# Designing a minibinder against a YqcC-like protein

The target is a YqcC-like domain-containing protein from Gammaproteobacteria, and the sequence shown may be one domain of it. The binding site combines helices and loops, with both hydrophobic and charged side chains.

Target sequence: MVAVLISQPVPTMTSPQNSQALAQAADCVLAVEQAMRDGGLWHTDVPTPAAMASRTPFCADTLAFTEWLQFIFVPRMRELIETGGPLPSASGIAVMAEAKLTGNSSAENLVIEVLAAFDRLVEREAG

Starting binder, a helical miniprotein of 82 residues: SELRAKLRFFKDVWKREVRENPDGPITDLAKEAVKETIKKFGLTSKEEIKDFIKEAYRRFFDPLGQYSSAEDFVEIFLKLLQ

Modelled complex:
Amino acid sequence: MVAVLISQPVPTMTSPQNSQALAQAADCVLAVEQAMRDGGLWHTDVPTPAAMASRTPFCADTLAFTEWLQFIFVPRMRELIETGGPLPSASGIAVMAEAKLTGNSSAENLVIEVLAAFDRLVEREAG
Amino acid sequence: SELRAKLRFFKDVWKREVRENPDGPITDLAKEAVKETIKKFGLTSKEEIKDFIKEAYRRFFDPLGQYSSAEDFVEIFLKLLQ
């Protein structure tokens, strides 16, 4: 009973976020990873620690957007969900996905769609 | 709320700017969205503008929730408005 929080039967009382919101976020994170793996967007090489430590939003100066999703977004979100939140307030990830994922593949379109749903979720919870 | 309306307008403008300039620096494209939002909503108070910029940064550019980055972002845009 681990990182995939959808399978958790009991939400914790210590979460500052609604347990429904955490479950929805977990669904989005799983869907992003699955779409990337199925569509050949999942990288085999790990970026350098320096590249991952970029202070530019989305590590846009050092990482491809799919590298940012795989090595920054997914692991960080899994950690947040496993510890009960809080969810980030960022709701601009789908805008970046639309700009950077230009191959028009079914996998890229699904990632964009799922990230749009993630953005709407965190926007709703931030208000 | 009035903040939600400003953020929605900002997001729409920023999305347009990013779509039209995919190689452009994220900060430069966000500056345009800030300017258009200030104009659209008639923001004149430094405090009101600063609060808006800070919230826009948190909402759209701090994907992992790092507050310290918002202050640098705010300072960049406040310089632009002088």
């Amino acid at each position: 009973m681990v990182a995939v929080l959808i399978s958790q039967p009991v939400p914790t009382m210590t979460s500052p976020q609604n347990s429904q919101a955490l479950a929805q976020a977990a669904d989005c994170v799983l869907a992003v990873e699955q779409a990337m793996r199925d569509g050949g967007l999942w990288h085999t090489d790990v970026p350098t620690p320096a590249a991952m430590a970029s202070r530019t939003p989305f590590c846009a100066d050092t990482l491809a957007f799919t590298e940012w999703l795989q090595f920054i977004f997914v692991p960080r979100m899994r950690e947040l969900i496993e510890t009960g939140g809080p969810l980030p307030s960022a709701s601009g990830i789908a805008v970046m996905a639309e700009a950077k994922l230009t191959g028009n593949s079914s996998a890229e379109n699904l990632v964009i769609e799922v990230l749009a749903a993630f953005d709407r979720l965190v926007e709703r919870e931030a208000g | 709320s009035e903040l939600r309306a400003k953020l929605r307008f900002f997001k729409d403008v920023w999305k347009r700017e990013v779509r039209e300039n995919p190689d452009g620096p994220i900060t430069d494209l966000a500056k345009e969205a800030v300017k258009e939002t200030i104009k659209k909503f008639g923001l004149t108070s430094k405090e009101e503008i600063k609060d808006f910029i800070k919230e826009a940064y948190r909402r759209f550019f701090d994907p992992l929730g790092q507050y310290s980055s918002a202050e640098d972002f705010v300072e960049i845009f406040l310089k632009l408005l002088q």

All structures here are computed rather than measured, as is every verdict on whether a mutation helps, harms or preserves binding. Each trial mutates the best binder so far, called the template, and is compared with it.

## 1. K15R+V18L

What follows from lengthening two side chains in the binder's first helix?

The pair is predicted to stabilize the complex and becomes the template. Arg15 keeps lysine's contact with target Val95 and adds a salt bridge to target Glu98. Leu18 extends beyond Val95 to the target's Met96 and Ala99. Better charge pairing and fuller hydrophobic coverage could both contribute.

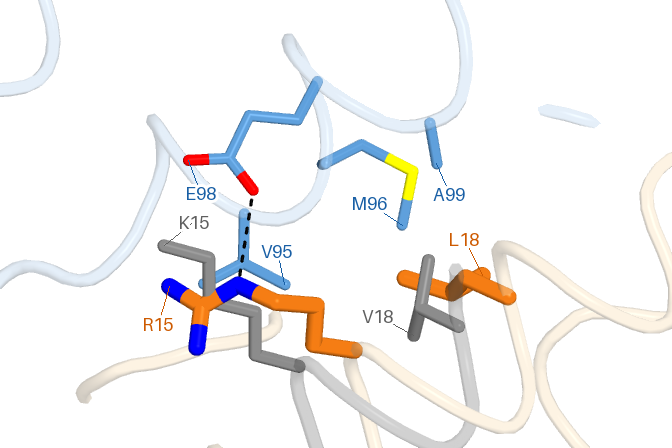
K15R+V18L beside target Val95, Met96, Glu98 and Ala99, with old side chains gray, new ones orange and target residues blue. These views use one predicted model apiece and draw its polar contacts as dashes; a bond that most other predictions lack is treated as absent in the text.

## 2. P63N

How does asparagine fare in place of the proline in the loop after helix 3?

This mutation is predicted to destabilize the complex. Pro63 rests against the target's Ser91 and Ile93, whereas Asn63 hydrogen-bonds to target Trp68 and the backbone of target Phe58. Binder Leu64 also loses Trp68. The new bonds may not repay the loss of proline's rigidity and nonpolar packing.

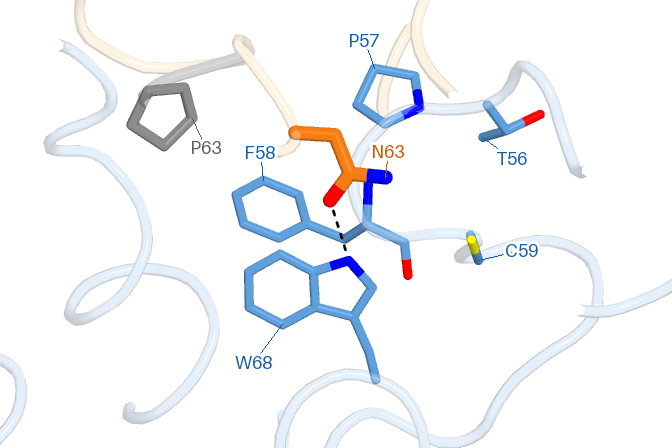
P63N near target Phe58 and Trp68, with the old binder laid onto the new pose.

## 3. R59M+L64Y

What happens with methionine in helix 3 and tyrosine in the following loop?

The complex is predicted to be greatly destabilized. Met59 preserves arginine's backbone hydrogen bond to target Gly92. Tyr64 keeps leucine's contacts with target Trp68, Phe73, Arg76 and Met77 and reaches Pro88 and Ile93 too, but binder Pro63 loses its own packing. The larger ring may crowd the loop, though neither mutation is isolated.

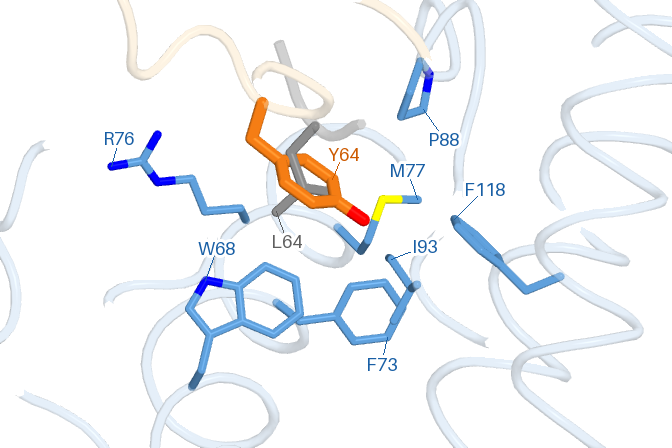
L64Y among target Trp68, Phe73, Arg76, Met77, Pro88 and Ile93.

## 4. W14L

What does exchanging tryptophan for leucine do in helix 1?

Leucine is predicted to destabilize the complex. Trp14 spans the target's Val95 and Met96, while Leu14 reaches only Val95. Covering this patch appears to take a broad side chain as well as a hydrophobic one.

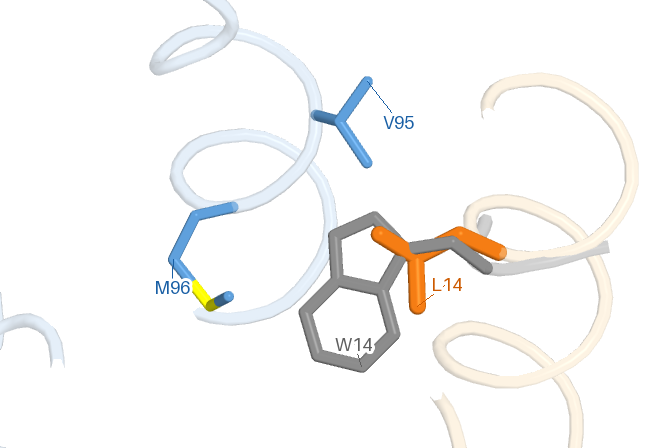
W14L beside target Val95 and Met96.

## 5. L18W+I26R

How does the design respond to tryptophan in helix 1 and arginine in helix 2?

Strong destabilization is predicted, and the binder cannot be placed reliably. In the template, both Leu18 and Ile26 touch target Met96. Extra bulk or a charge could disturb this nonpolar patch, but the variant offers no trustworthy contacts to check.

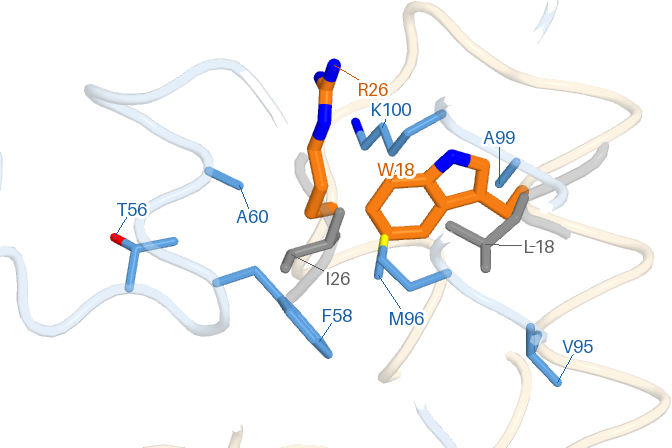
L18W+I26R laid onto the earlier design's pose, near target Val95, Met96 and Ala99.

## 6. R59K+D72E+L78M

What comes of conservative mutations in helices 3 and 4?

Together they are predicted to stabilize the complex, and all three enter the template. Lys59 retains arginine's contact with target Ala90 and backbone bond to Gly92, while adding Ser91 and a salt bridge to target Glu123. Binder Tyr67 gains a hydrogen bond to the backbone of target Ser54. Binder positions 72 and 78 have no consistent target contact before or after, yet lysine cannot be credited alone.

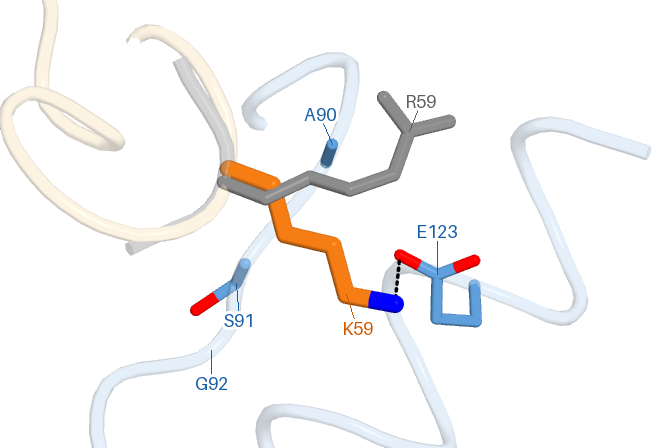
R59K beside target Ala90, Ser91, Gly92 and Glu123.

## 7. F60W+L64F+G65L

What is the effect of larger side chains at the end of helix 3 and in the loop?

They are predicted to destabilize the complex severely. The binder shifts, and Trp60 only grazes target Gly92, against which Phe60 sat. Phe64 adds target Leu80 and Pro88 to leucine's contacts, while Leu65, like glycine, makes no lasting contact. Crowding or lost glycine flexibility may be responsible.

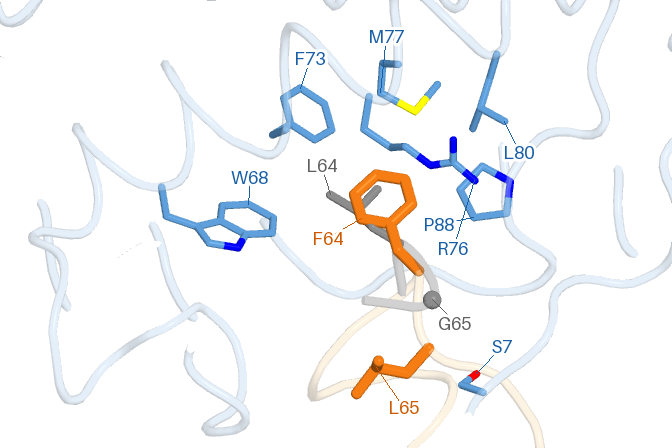
L64F+G65L near target Trp68, Phe73, Arg76, Met77, Leu80 and Pro88.

## 8. R15K+I26K

How do lysines perform at these positions in helices 1 and 2?

A large destabilization is predicted. Lys15 still touches target Val95 but lacks arginine's salt bridge to Glu98. Lys26 gives up isoleucine's contact with target Met96 and finds no regular partner. Losing an ion pair and hydrophobic contact together plausibly explains the result.

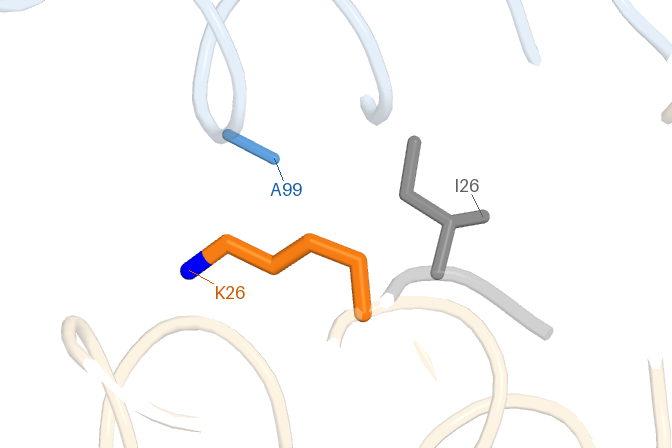
I26K near target Ala99, with the old binder laid onto the new pose.

## 9. K11W+R58H+K59Y

What if three basic residues in helices 1 and 3 become aromatic?

The set is predicted to destabilize the complex sharply, leaving its arrangement uncertain. In the template, Lys11 lies against target Val95, Arg58 brushes target Ser89 and Ala90, and Lys59 pairs with target Glu123. Rigid rings may fit poorly where flexible chains sat, but the cause is unresolved.

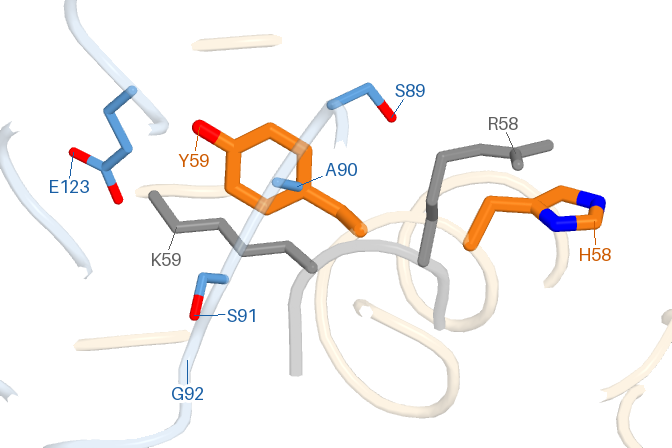
R58H+K59Y near target Ser89, Ala90, Ser91, Gly92 and Glu123.

## 10. L18V+R58Y+L64Q

What results from valine in helix 1, tyrosine in helix 3 and glutamine in the loop?

This combination is predicted to be strongly destabilizing. Gln64 loses leucine's contacts with target Trp68, Phe73 and Met77, lying instead by the target's Ile72 and Arg76. Val18 misses target Met96, and Tyr58 remains as peripheral as arginine. The binder shifts, and Lys59 loses its bond to target Gly92. A polar amide probably suits leucine's hydrophobic pocket poorly, though it is not tested alone.

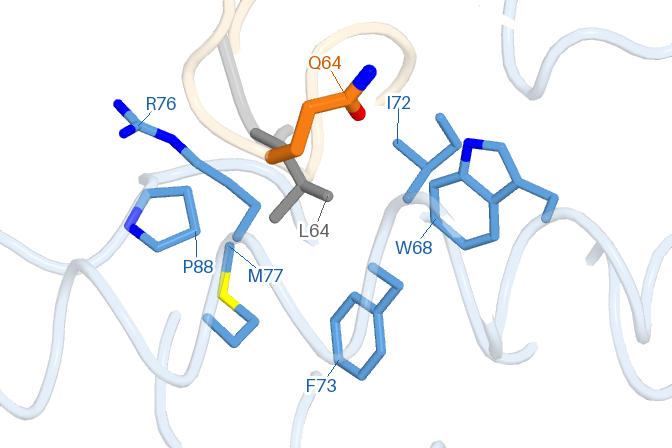
L64Q near target Trp68, Ile72, Phe73, Arg76 and Met77.

## 11. R15H+R58D

How does replacing arginines in helices 1 and 3 with histidine and aspartate turn out?

The pair is predicted to destabilize the complex substantially. His15 makes a hydrogen bond to target Glu98 where arginine made a salt bridge. Asp58 hardly meets the target, but neighboring Lys59 loses its backbone bond to target Gly92. Removing positive charge may be costly at a site bearing the target's Glu98 and Glu123.

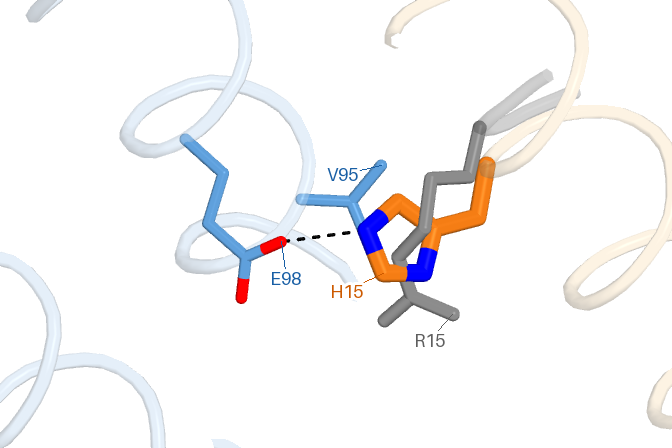
R15H beside target Val95 and Glu98.

## 12. R15K+E20R+K59R

What happens when charged residues are exchanged in helices 1 and 3?

The exchanges are predicted to destabilize the complex. Lys15 and Arg59 both keep their salt bridges, to target Glu98 and Glu123 respectively, and position 20 stays clear of the target. The contacts do not explain this result.

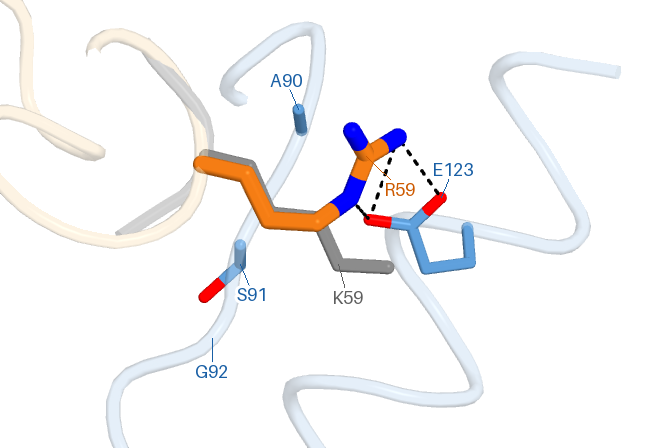
K59R beside target Ala90, Ser91, Gly92 and Glu123.

## 13. L64F

How does phenylalanine alone compare with the loop's leucine?

It is predicted to destabilize the complex. Phe64 retains leucine's partners and adds target Pro88, while binder Tyr67 loses its hydrogen bond to target Ser54. The pocket seems to suit leucine's shape better than a ring, consistent with trials 3 and 7.

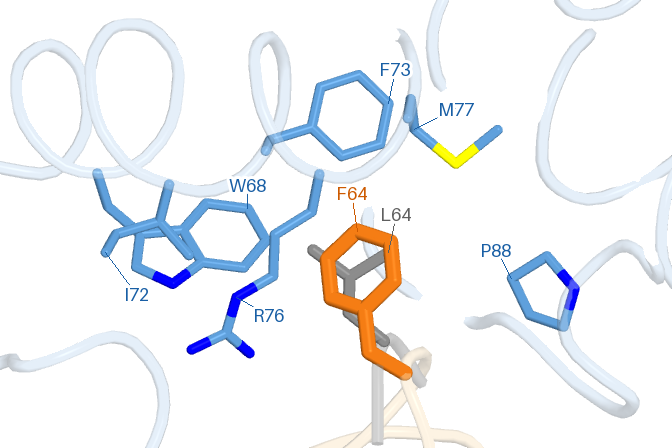
L64F among target Trp68, Phe73, Arg76, Met77 and Pro88.

## 14. F61Y+P63W+Q66W

What do tyrosine in helix 3 and two tryptophans in the loop produce?

The prediction is a greatly destabilized complex with no dependable binding position. In the template, Phe61 meets target Pro57, Pro63 meets target Ser91 and Ile93, and Gln66 skims the surface around target Arg76. The added bulk may overfill this region or reshape the loop.

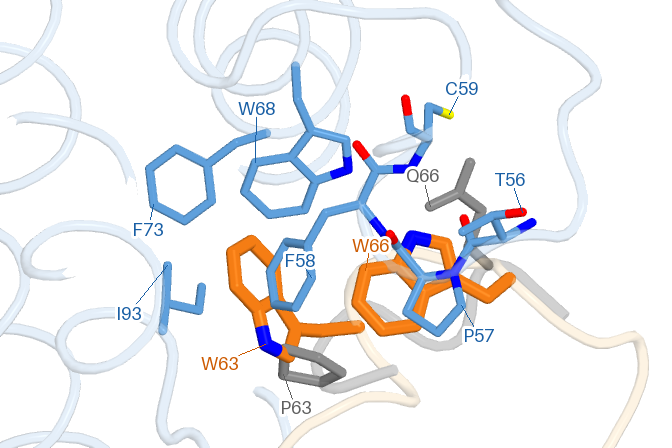
P63W+Q66W laid onto the earlier design's pose, near target Phe58, Trp68, Phe73 and Ile93.

## 15. K59N+Y67E

What is the outcome with asparagine in helix 3 and glutamate in the loop?

Predicted stability is essentially unchanged, and the template stays. Asn59 loses the salt bridge to target Glu123 but keeps the backbone bond to Gly92. Glu67 abandons tyrosine's contacts with target Ser54 and Arg55. New contacts, such as binder Ile26 with target Thr56, may compensate, so the salt bridge appears dispensable in this setting.

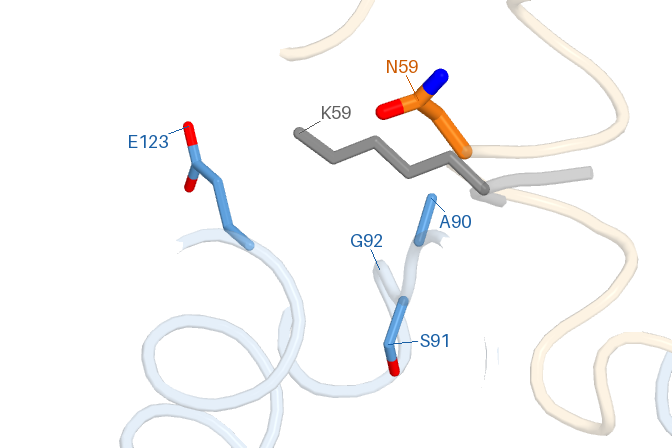
K59N beside target Ala90, Ser91, Gly92 and Glu123.

## 16. K59L+Q66Y

How do leucine in helix 3 and tyrosine in the loop affect the design?

They are predicted to destabilize the complex markedly. Leu59 keeps only target Ala90, losing both the Glu123 salt bridge and the Gly92 backbone bond. Tyr66 lies closer than glutamine to the target's Ile72 and Arg76, but binder Leu18 loses target Met96. Comparison with trial 15 suggests that the backbone bond may matter more than the charge.

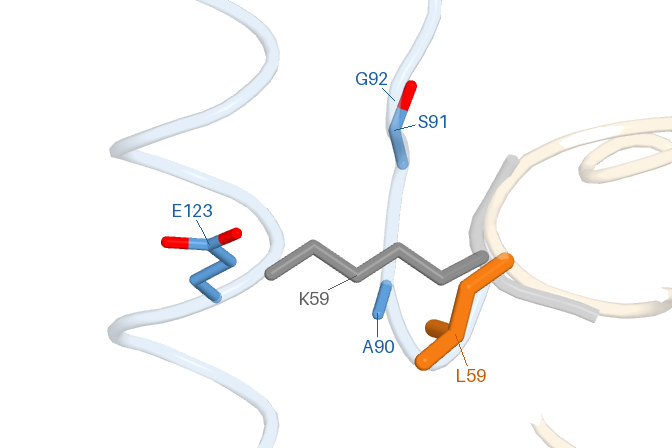
K59L beside target Ala90, Ser91, Gly92 and Glu123.

## 17. F61L

What does leucine do in place of this helix 3 phenylalanine?

The mutation is predicted to stabilize the complex and joins the template. Leu61 keeps the contact with target Pro57, which binder Thr27 now also reaches, although Tyr67 loses its bond to target Ser54. The smaller side chain may let helix 2 settle closer to this target loop.

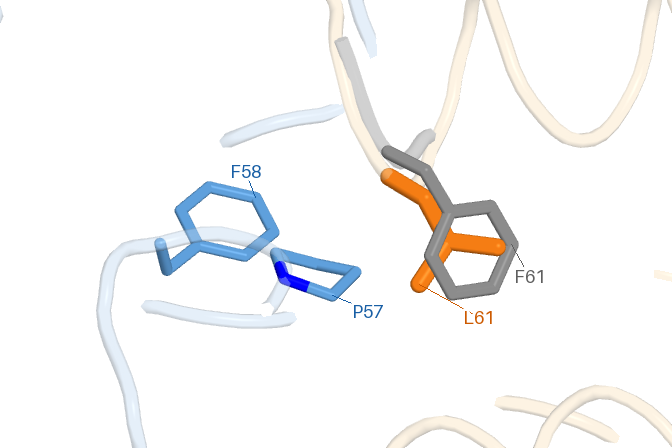
F61L beside target Pro57 and Phe58.

## 18. K59Y

How does tyrosine alone fare in place of the helix 3 lysine?

Tyrosine is predicted to destabilize the complex. It only brushes target Gly92 and Glu123, losing lysine's backbone bond, salt bridge and contacts with target Ala90 and Ser91. The ring probably keeps the binder from lying close against this loop.

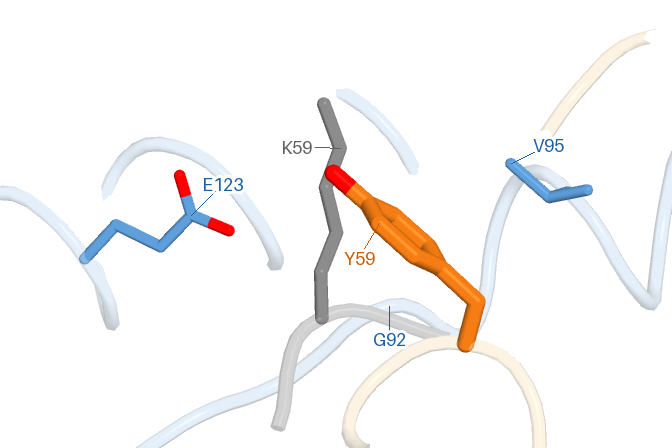
K59Y near target Gly92 and Glu123, with the old binder laid onto the new pose.

## What the target wants

The best design is the template from trial 17, carrying K15R+V18L+R59K+F61L+D72E+L78M. Its complex is predicted to be far more stable than the starting one, with a confidently modelled interface.

Final sequence: SELRAKLRFFKDVWRRELRENPDGPITDLAKEAVKETIKKFGLTSKEEIKDFIKEAYRKFLDPLGQYSSAEEFVEIFMKLLQ

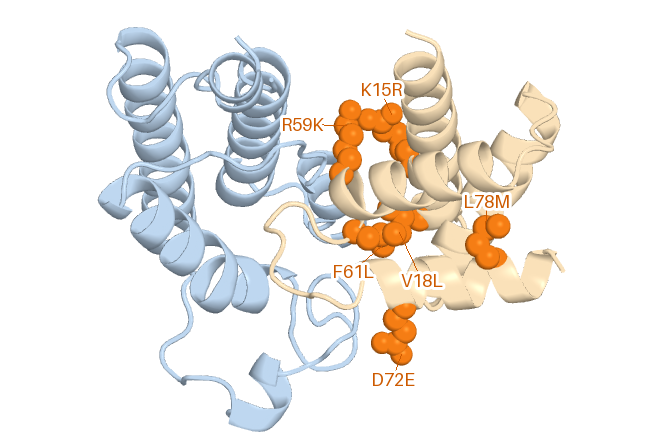
The whole final complex, with the target pale blue, the binder pale orange and side chains that differ from the start as orange spheres.

The predictions favor hydrophobic cover for the target's Val95, Met96 and Ala99, supplied by the binder's broad Trp14 and aliphatic Leu18 and Ile26. Beside them, binder Arg15 pairs with target Glu98.

In helix 3, they favor a close approach to target Gly92, with Phe60 against it and a backbone hydrogen bond from position 59. Lysine there also reaches target Glu123, though an asparagine variant does about as well. Leucine is preferred to phenylalanine at binder position 61, against target Pro57.

In the loop, they favor Pro63, and Leu64 in the pocket formed by target Trp68, Phe73, Arg76 and Met77. Binder Glu72 pairs with target Arg55 in the final model, but its contribution is never isolated.

The predictions argue against rings at binder positions 59 and 64, leucine at 14 and asparagine at 63. Less directly, from combined mutations, they discourage charge at 26, glutamine at 64, replacing Arg15 and adding bulk to the loop. Reaching more target residues is not enough, as side chains of the fitting size and shape are favored over larger ones.